Nanobody replacements against a bacterial MerR family regulator

The site on this bacterial MerR family transcriptional regulator posed a problem of mixed chemistry. Leucine, isoleucine and tyrosine offered nonpolar surface, but glutamines and charges of both signs lay close by. A binder had to cover the greasy patch while accommodating its polar neighbors.

Target sequence: MTMPAKDEPFYQISQVSKLLGITSDRLRTYEEEGLIKPYRARHSKDGKRLFSQEEIEWLEIIRELIKLGVTIPVIRVFLSCKLKSGKAFLRAKDGDILKLIEKLYLHPVYRKLIS

Starting nanobody: QVQLVESGGGPVEAGGSLRLSCAASGRTSDILTMAWFRQAPGKEREFLSVLNLDVGYMSIADSVKGRFTMSRDPAKITVYLQMNGLKPEDTAVYYCAASNTNLLRLLRLPSGYDDWGQGTQVTVSS

Predicted structure:
Amino acid sequence: MTMPAKDEPFYQISQVSKLLGITSDRLRTYEEEGLIKPYRARHSKDGKRLFSQEEIEWLEIIRELIKLGVTIPVIRVFLSCKLKSGKAFLRAKDGDILKLIEKLYLHPVYRKLIS
Amino acid sequence: QVQLVESGGGPVEAGGSLRLSCAASGRTSDILTMAWFRQAPGKEREFLSVLNLDVGYMSIADSVKGRFTMSRDPAKITVYLQMNGLKPEDTAVYYCAASNTNLLRLLRLPSGYDDWGQGTQVTVSS
């Protein structure tokens, strides 16, 4: 079987749960909190969620932030901020958090969320 | 027990290409994941690529994205690393690793793997 394109919706929530060690209920919560918007076969809440490879990478970053103690409301505040050209406005004295936030701002999934 | 044998390394000129192979044998039915790492002299092992055989998910490190590609032969539990546009800084011993876990966070670290090949040397001349 040919591997899907990086942005192609392909993986079901149970497969993503296996890869990330995040329960399906927690993944549904991330969608409800606006951290991700996976493809739905019927464009409704009843349709099966399909995730792309890019979305799995995005969720890994979200998981790492949460493990470092960043709460979901704080992640949403970061995602609602816009990077100004030529400046970085989000700095953490703990360099790991800053690096992860910068990865989110540069990630293709971020563009989909703010569009 | 799982035995992993890498092949395909050797000298290559900068800008050239190599294709590494890793063949798994033994108790291969327990393998859920296979990966490529490399280790340059004086450095720690660096994650390059992972293929989860259970889900069919592949990921590659940003440092080699666009130049390296991982693929598989499902019939033989064999994985490949195609390396294009090679640079002198790619000079390293390349290792294949296998694991019975699906957790990607663990699988990007050498400690996530219990089974390793002997490594194959890649040397890129300028």
């Amino acid at each position: 079987m040919t591997m899907p394109a990086k942005d192609e919706p392909f993986y079901q929530i149970s497969q993503v749960s296996k890869l990330l060690g995040i329960t399906s209920d927690r993944l549904r919560t991330y969608e409800e909190e606006g951290l991700i918007k996976p493809y739905r076969a019927r464009h409704s809440k009843d349709g099966k969620r399909l995730f792309s490879q890019e979305e799995i990478e995005w969720l890994e970053i979200i998981r790492e932030l949460i493990k470092l103690g960043v709460t979901i409301p704080v992640i949403r505040v970061f995602l609602s901020c816009k990077l100004k050209s030529g400046k970085a406005f989000l700095r953490a004295k703990d360099g790991d958090i800053l690096k992860l936030i910068e990865k989110l701002y540069l990630h293709p999934v971020y563009r989909k969320l703010i569009s | 027990q799982v035995q992993l044998v890498e092949s395909g390394g050797g000298p290559v000129e900068a800008g050239g290409s190599l294709r590494l192979s890793c063949a798994a044998s033994g108790r291969t039915s327990d393998i859920l994941t296979m990966a490529w790492f490399r280790q340059a002299p004086g450095k720690e092992r660096e994650f390059l690529s992972v293929l989860n055989l259970d889900v069919g998910y592949m990921s590659i490190a940003d440092s080699v994205k666009g130049r390296f590609t991982m693929s598989r032969d499902p019939a033989k539990i064999t994985v490949y690393l195609q390396m294009n546009g090679l640079k002198p800084e790619d000079t390293a011993v390349y290792y294949c690793a296998a694991s019975n876990t699906n957790l990607l966070r663990l699988l990007r670290l050498p400690s996530g793997y219990d089974d390793w090949g002997q490594g194959t040397q890649v040397t890129v001349s300028s």

Positions are numbered sequentially along each chain, without an antibody numbering scheme. All structures and effects below came from computer prediction, and none was confirmed by experiment.

At the start, the binder's CDR2 loop lay across target Y11, Q15, L19, Q53 and I56, while CDR3 met target K18, L19 and E60. Each variant was compared with the parent, meaning the best design up to that point.

1. Y57R replaced a CDR2 tyrosine that rested against target Y11, L19, Q53 and I56. The result was a predicted loss, and the variant could not be placed reliably on the target. A flexible, charged arginine was probably a poor substitute for a broad ring on this largely nonpolar surface.

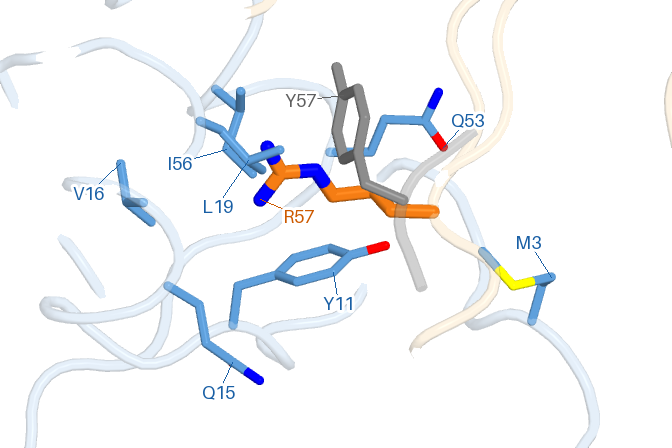
Y57R is shown with target Y11, L19, Q53 and I56, with the old side chain in gray, the new one in orange and target residues in blue. In every panel, a dashed line is a polar contact in that particular model; the description keeps to bonds found in a majority of the models.

2. S59Q, N102F and R105E came together. In CDR2, S59 had grazed target Q53; in CDR3, N102 had lain against target K18, and R105 had sat near the like charges of target R63 and K67. The combination was predicted to impair binding and gave no dependable pose. Reversing the charge at 105 might have relieved repulsion, but target E60 and E64 were also nearby, and either of the other replacements could have been responsible.

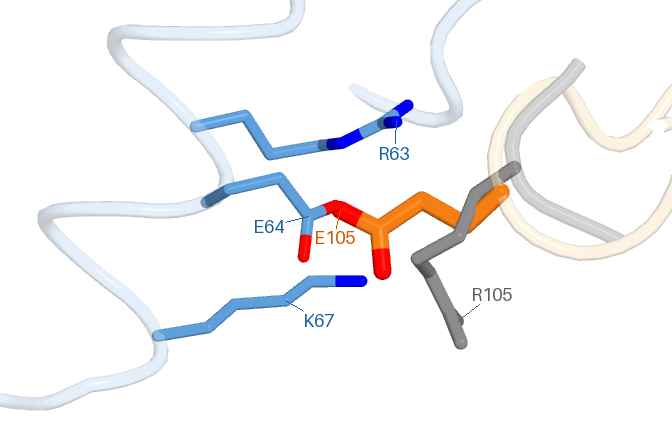
R105E is shown near target R63, E64 and K67.

3. G56A, Y57H and L104F touched both loops. G56 had made a backbone hydrogen bond to target Y11, and Y57 had covered the nonpolar patch. L104, in CDR3, had contacted target L19 and E60 and shared a backbone hydrogen bond with L19. Predicted affinity decreased, with no settled binding mode. The smaller, more polar histidine may have covered the patch less well, though its effect was not isolated.

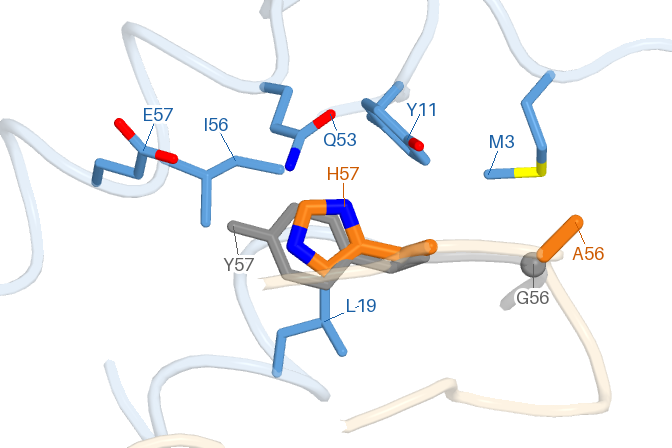
Y57H and G56A are shown with target Y11, L19, Q53 and I56.

4. L104P and R108D altered the CDR3 leucine bonded to target L19 and the arginine that formed a salt bridge with target E60. The pair was predicted to destabilize the complex, and its placement was uncertain. Either could explain this: proline restricts the backbone and lacks an amide hydrogen, while aspartate would face E60 with the same charge.

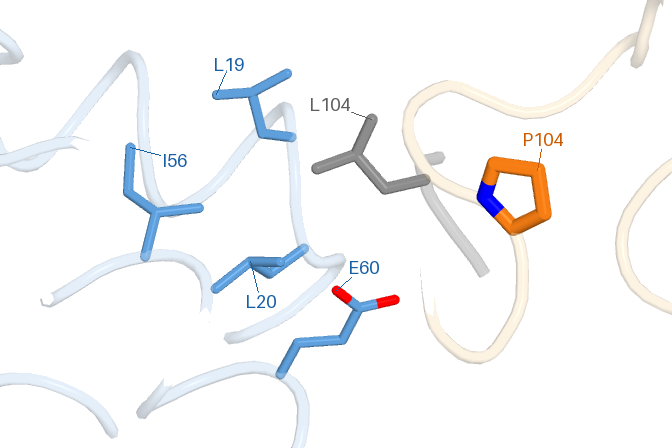
L104P is shown with target L19, L20, I56 and E60.

5. G56S, Y57G and N102S changed the residues that had met target Y11, the patch around L19, and K18, respectively. The predicted effect was negative, and no trustworthy pose emerged. Removing the whole side chain at 57 was a plausible cause, since neither serine could supply much nonpolar surface in its place.

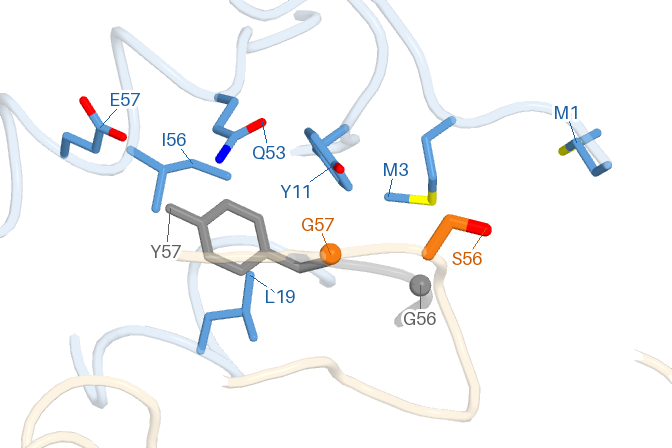
Y57G and G56S are shown with target Y11, L19, Q53 and I56.

6. L104I and R105E replaced the leucine on target L19 and the arginine beside target R63 and K67. A predicted loss followed, without a clear docking position. Isoleucine preserved size and nonpolar character, which made the charge reversal the likelier suspect. R105E had now appeared in two losing variants, though never alone.

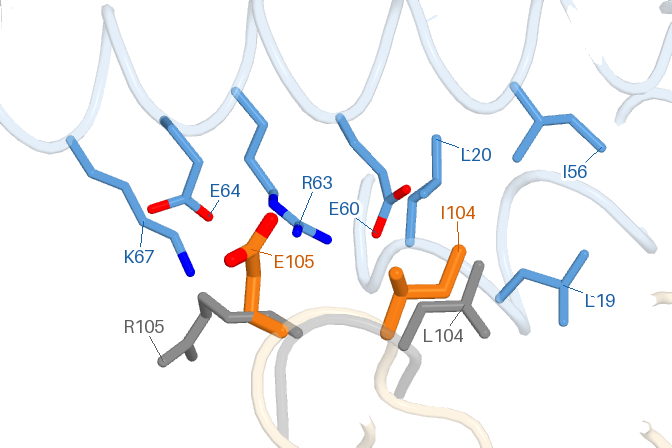
L104I and R105E are shown with target L19, E60, R63 and K67.

7. N102W, L104G and R108H changed the CDR3 residues that met target K18, L19 and E60, respectively. Predicted affinity fell, and the model found no convincing arrangement. Glycine offered L19 no side chain, and a mostly neutral histidine was unlikely to keep the salt bridge. Those changes could have masked any contribution from the tryptophan.

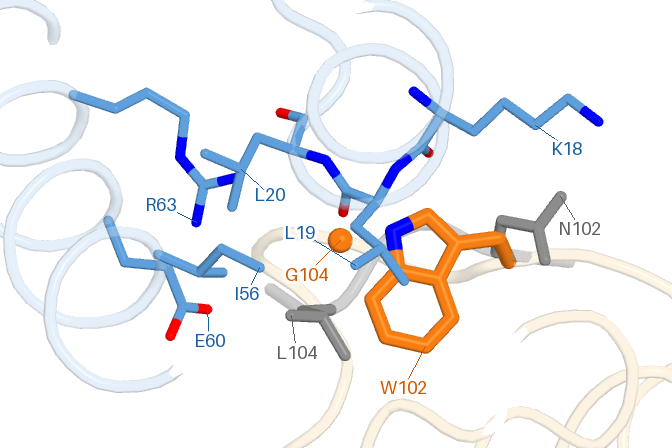
N102W and L104G are shown with target K18, L19, L20 and E60.

8. D54F, Y57P and S59R all fell in CDR2, where D54 had formed a salt bridge with target K18, Y57 had covered the patch and S59 had brushed target Q53. This set was predicted to impair binding, leaving the pose unresolved. It removed both a charge pair and the ring at 57, and proline may also have distorted the loop.

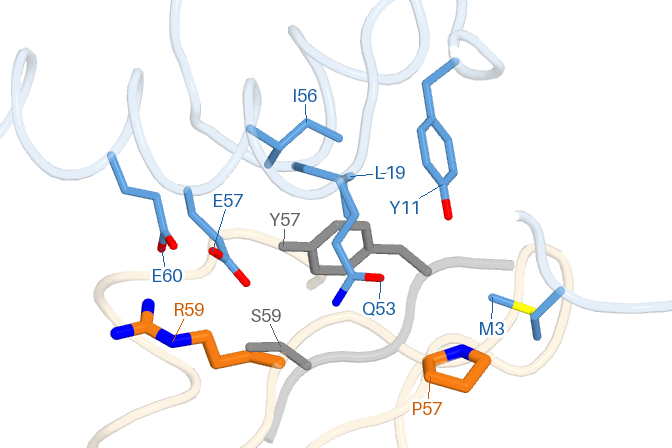
Y57P and S59R are shown with target Y11, L19, Q53 and I56.

9. L104F, R105Y and R108I replaced CDR3 residues lying on target L19, near R63 and K67, and paired with E60, respectively. The predicted effect was negative, with no reliable placement. Isoleucine could not form the salt bridge, and two added rings may have crowded the loop, but the causes could not be separated.

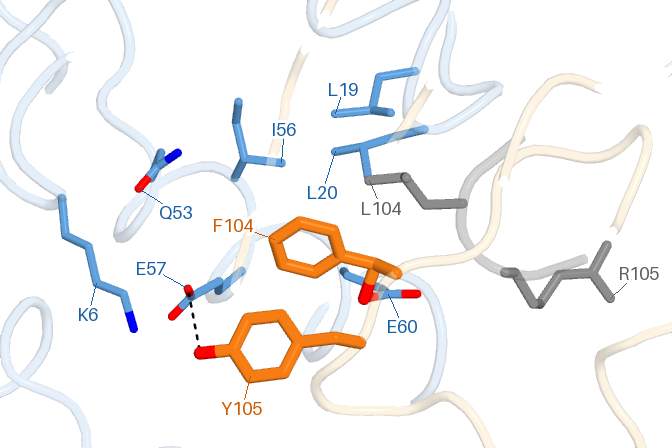
L104F and R105Y are shown with target L19, L20, I56 and E60.

10. L51Y and V55I enlarged two CDR2 residues. L51 had made no consistent target contact, while V55 had leaned on target Y11, Q15 and L19. The pair was predicted to improve binding and became the parent. Y51 reached target M3, and I55 kept the valine's contacts while adding K18. The salt bridge from binder D54 to target K18 disappeared, so the extra packing apparently outweighed it, although neither replacement could be credited alone.

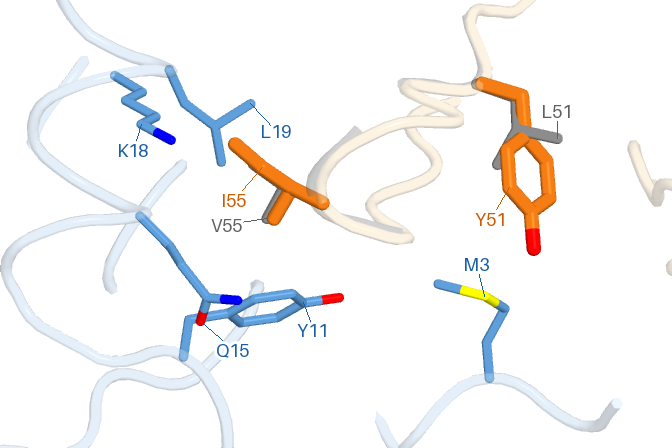
V55I and L51Y are shown with target M3, Y11, Q15, K18 and L19.

11. G56L, N102W and L104I replaced the glycine bonded to target Y11, the asparagine against K18 and the leucine on L19. Predicted affinity increased, and all three were carried forward. L56 kept the backbone bond and reached target M1 and F10, W102 spread across Q15, K18 and L19, and I104 preserved both the packing and the bond to L19. Binder N52 lost contact with L19, and I55 with K18. Broader nonpolar coverage probably accounted for the gain. N102W and L104I had each appeared in a losing variant, but with different partners and on an earlier parent.

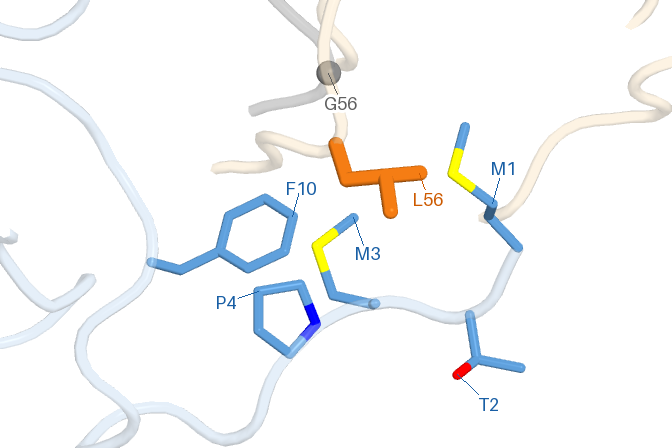
G56L is shown with target M1, T2, M3, P4 and F10.

12. Y51N and R108D replaced the tyrosine against target M3 and the arginine paired with target E60. The outcome was a large predicted loss, and the complex had no credible pose. Asparagine offered methionine little to lie against, while aspartate probably turned an attraction into a repulsion.

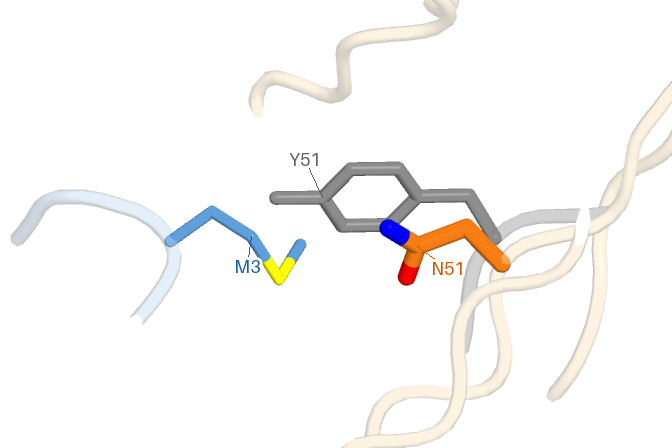
Y51N is shown with target M3.

13. I55H alone changed the CDR2 residue nestled against target Y11, Q15 and L19. It was predicted to destabilize the complex severely, and the binder's position became uncertain. Since both valine and isoleucine had fitted here, the spot seemed to suit a branched aliphatic group much better than a flat, polar ring.

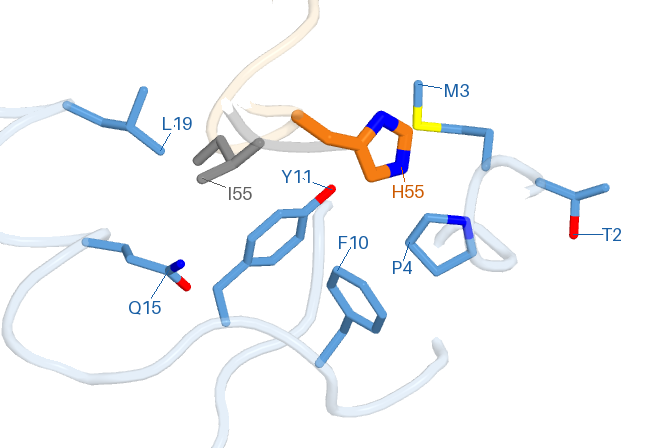
I55H is shown with target Y11, Q15 and L19.

14. L32K replaced a CDR1 leucine that had no regular contact with the target. The predicted effect was positive, and this variant became the parent. K32 made no regular contact either, so the contacts did not explain the gain.

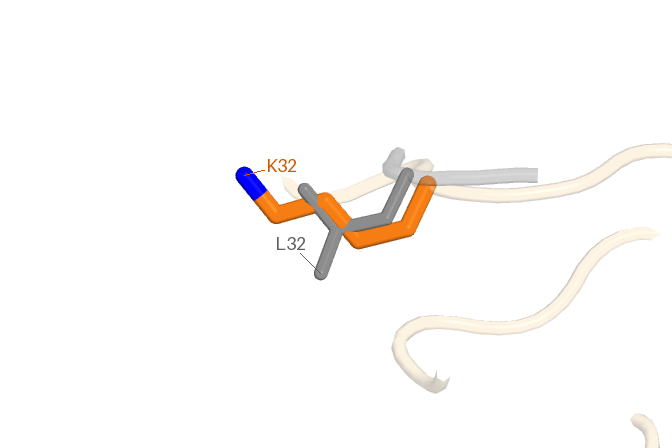
L32K is shown with no target residue close enough to be drawn.

15. R105K exchanged the CDR3 arginine near target R63 and K67 for another basic residue. Predicted affinity was essentially unchanged, and the parent was kept. The lysine was no longer close to R63 but remained near K67, so some repulsion probably persisted.

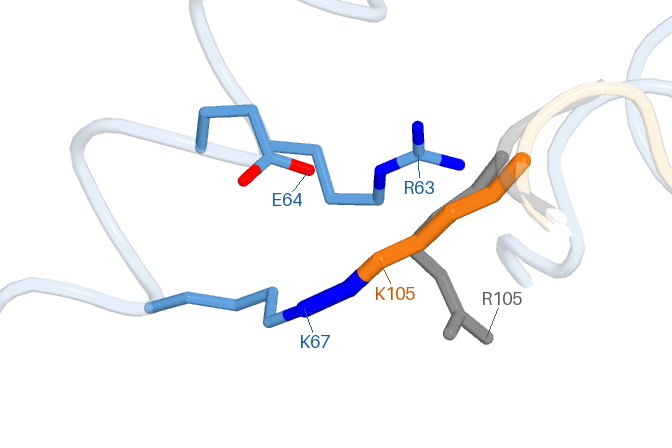
R105K is shown near target R63, E64 and K67.

16. Y57L, L103Y and R105L came together. Y57 had covered target Y11, L19, Q53 and I56; L103, in CDR3, had skimmed target K18 through G21; and R105 had faced R63 and K67. Predicted affinity decreased sharply, and no pose could be trusted. Nonpolar character alone may have been insufficient at 57, though the CDR3 replacements could also have caused the loss.

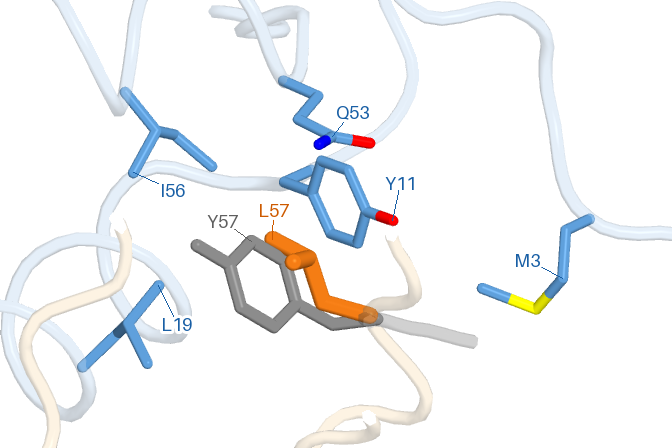
Y57L is shown with target Y11, L19, Q53 and I56.

17. Y57W, S59L and R105K replaced the tyrosine on the patch, the serine at the edge of target Q53 and the arginine near R63 and K67. The set brought a predicted gain and was kept. W57 lay on target Y11 and L19 and formed a hydrogen bond to Q53, though the contact with I56 was gone. L59 only grazed Q53, K105 only grazed R63, and binder L56 gained contacts with target T2 and M3. Tryptophan's broad ring and hydrogen bond donor made it the likeliest contributor, especially as R105K alone had been neutral, but it was not tested separately.

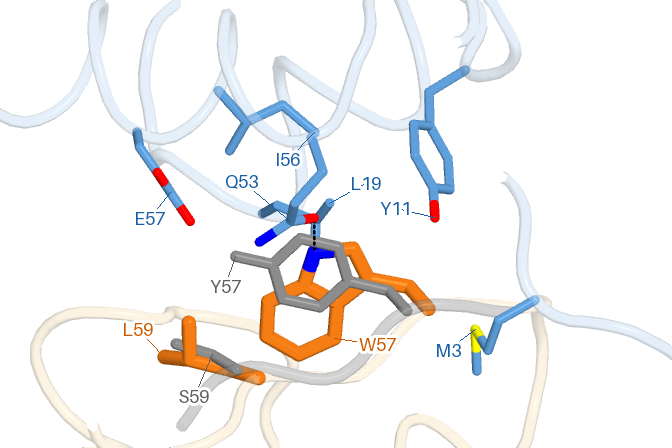
Y57W and S59L are shown with target Y11, L19, Q53 and I56.

Variant 17 was the best design overall, carrying L32K, L51Y, V55I, G56L, Y57W, S59L, N102W, L104I and R105K. Its predicted binding was far better than that of the starting nanobody, and its interface was modelled with confidence.

Final nanobody: QVQLVESGGGPVEAGGSLRLSCAASGRTSDIKTMAWFRQAPGKEREFLSVYNLDILWMLIADSVKGRFTMSRDPAKITVYLQMNGLKPEDTAVYYCAASNTWLIKLLRLPSGYDDWGQGTQVTVSS

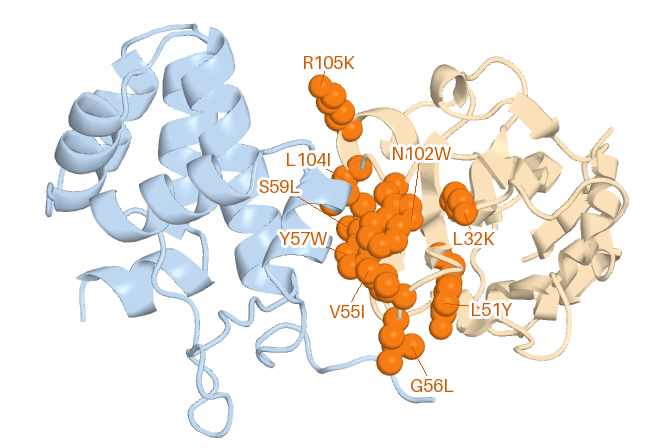
The final complex is shown with the target in pale blue, the binder in pale orange and the side chains that differ from the start as orange spheres.

The predictions favored broad nonpolar coverage of target Y11, L19 and the N-terminal loop. In CDR2, that meant a branched aliphatic residue at 55 and a large aromatic at 57, with tryptophan also able to bond to target Q53. Binder Y51, L56 and M58 gathered around target M3, and L56 extended to P4 and F10 while keeping its backbone bond to Y11. In CDR3, the favored arrangement was tryptophan at 102 across target Q15, K18 and L19, leucine or isoleucine at 104 with its backbone bond to L19, and arginine at 108 opposite E60. Lysine at 32 was favored for reasons that remained unclear, while the salt bridge from binder D54 to target K18 appeared dispensable.

The clearest replacements to avoid were histidine at 55 and arginine at 57, each predicted to impair binding on its own. With less certainty, because they came only in combinations, the predictions also disfavored smaller residues at 57, glycine, proline or phenylalanine at 104, glutamate at 105, and giving up the arginine at 108.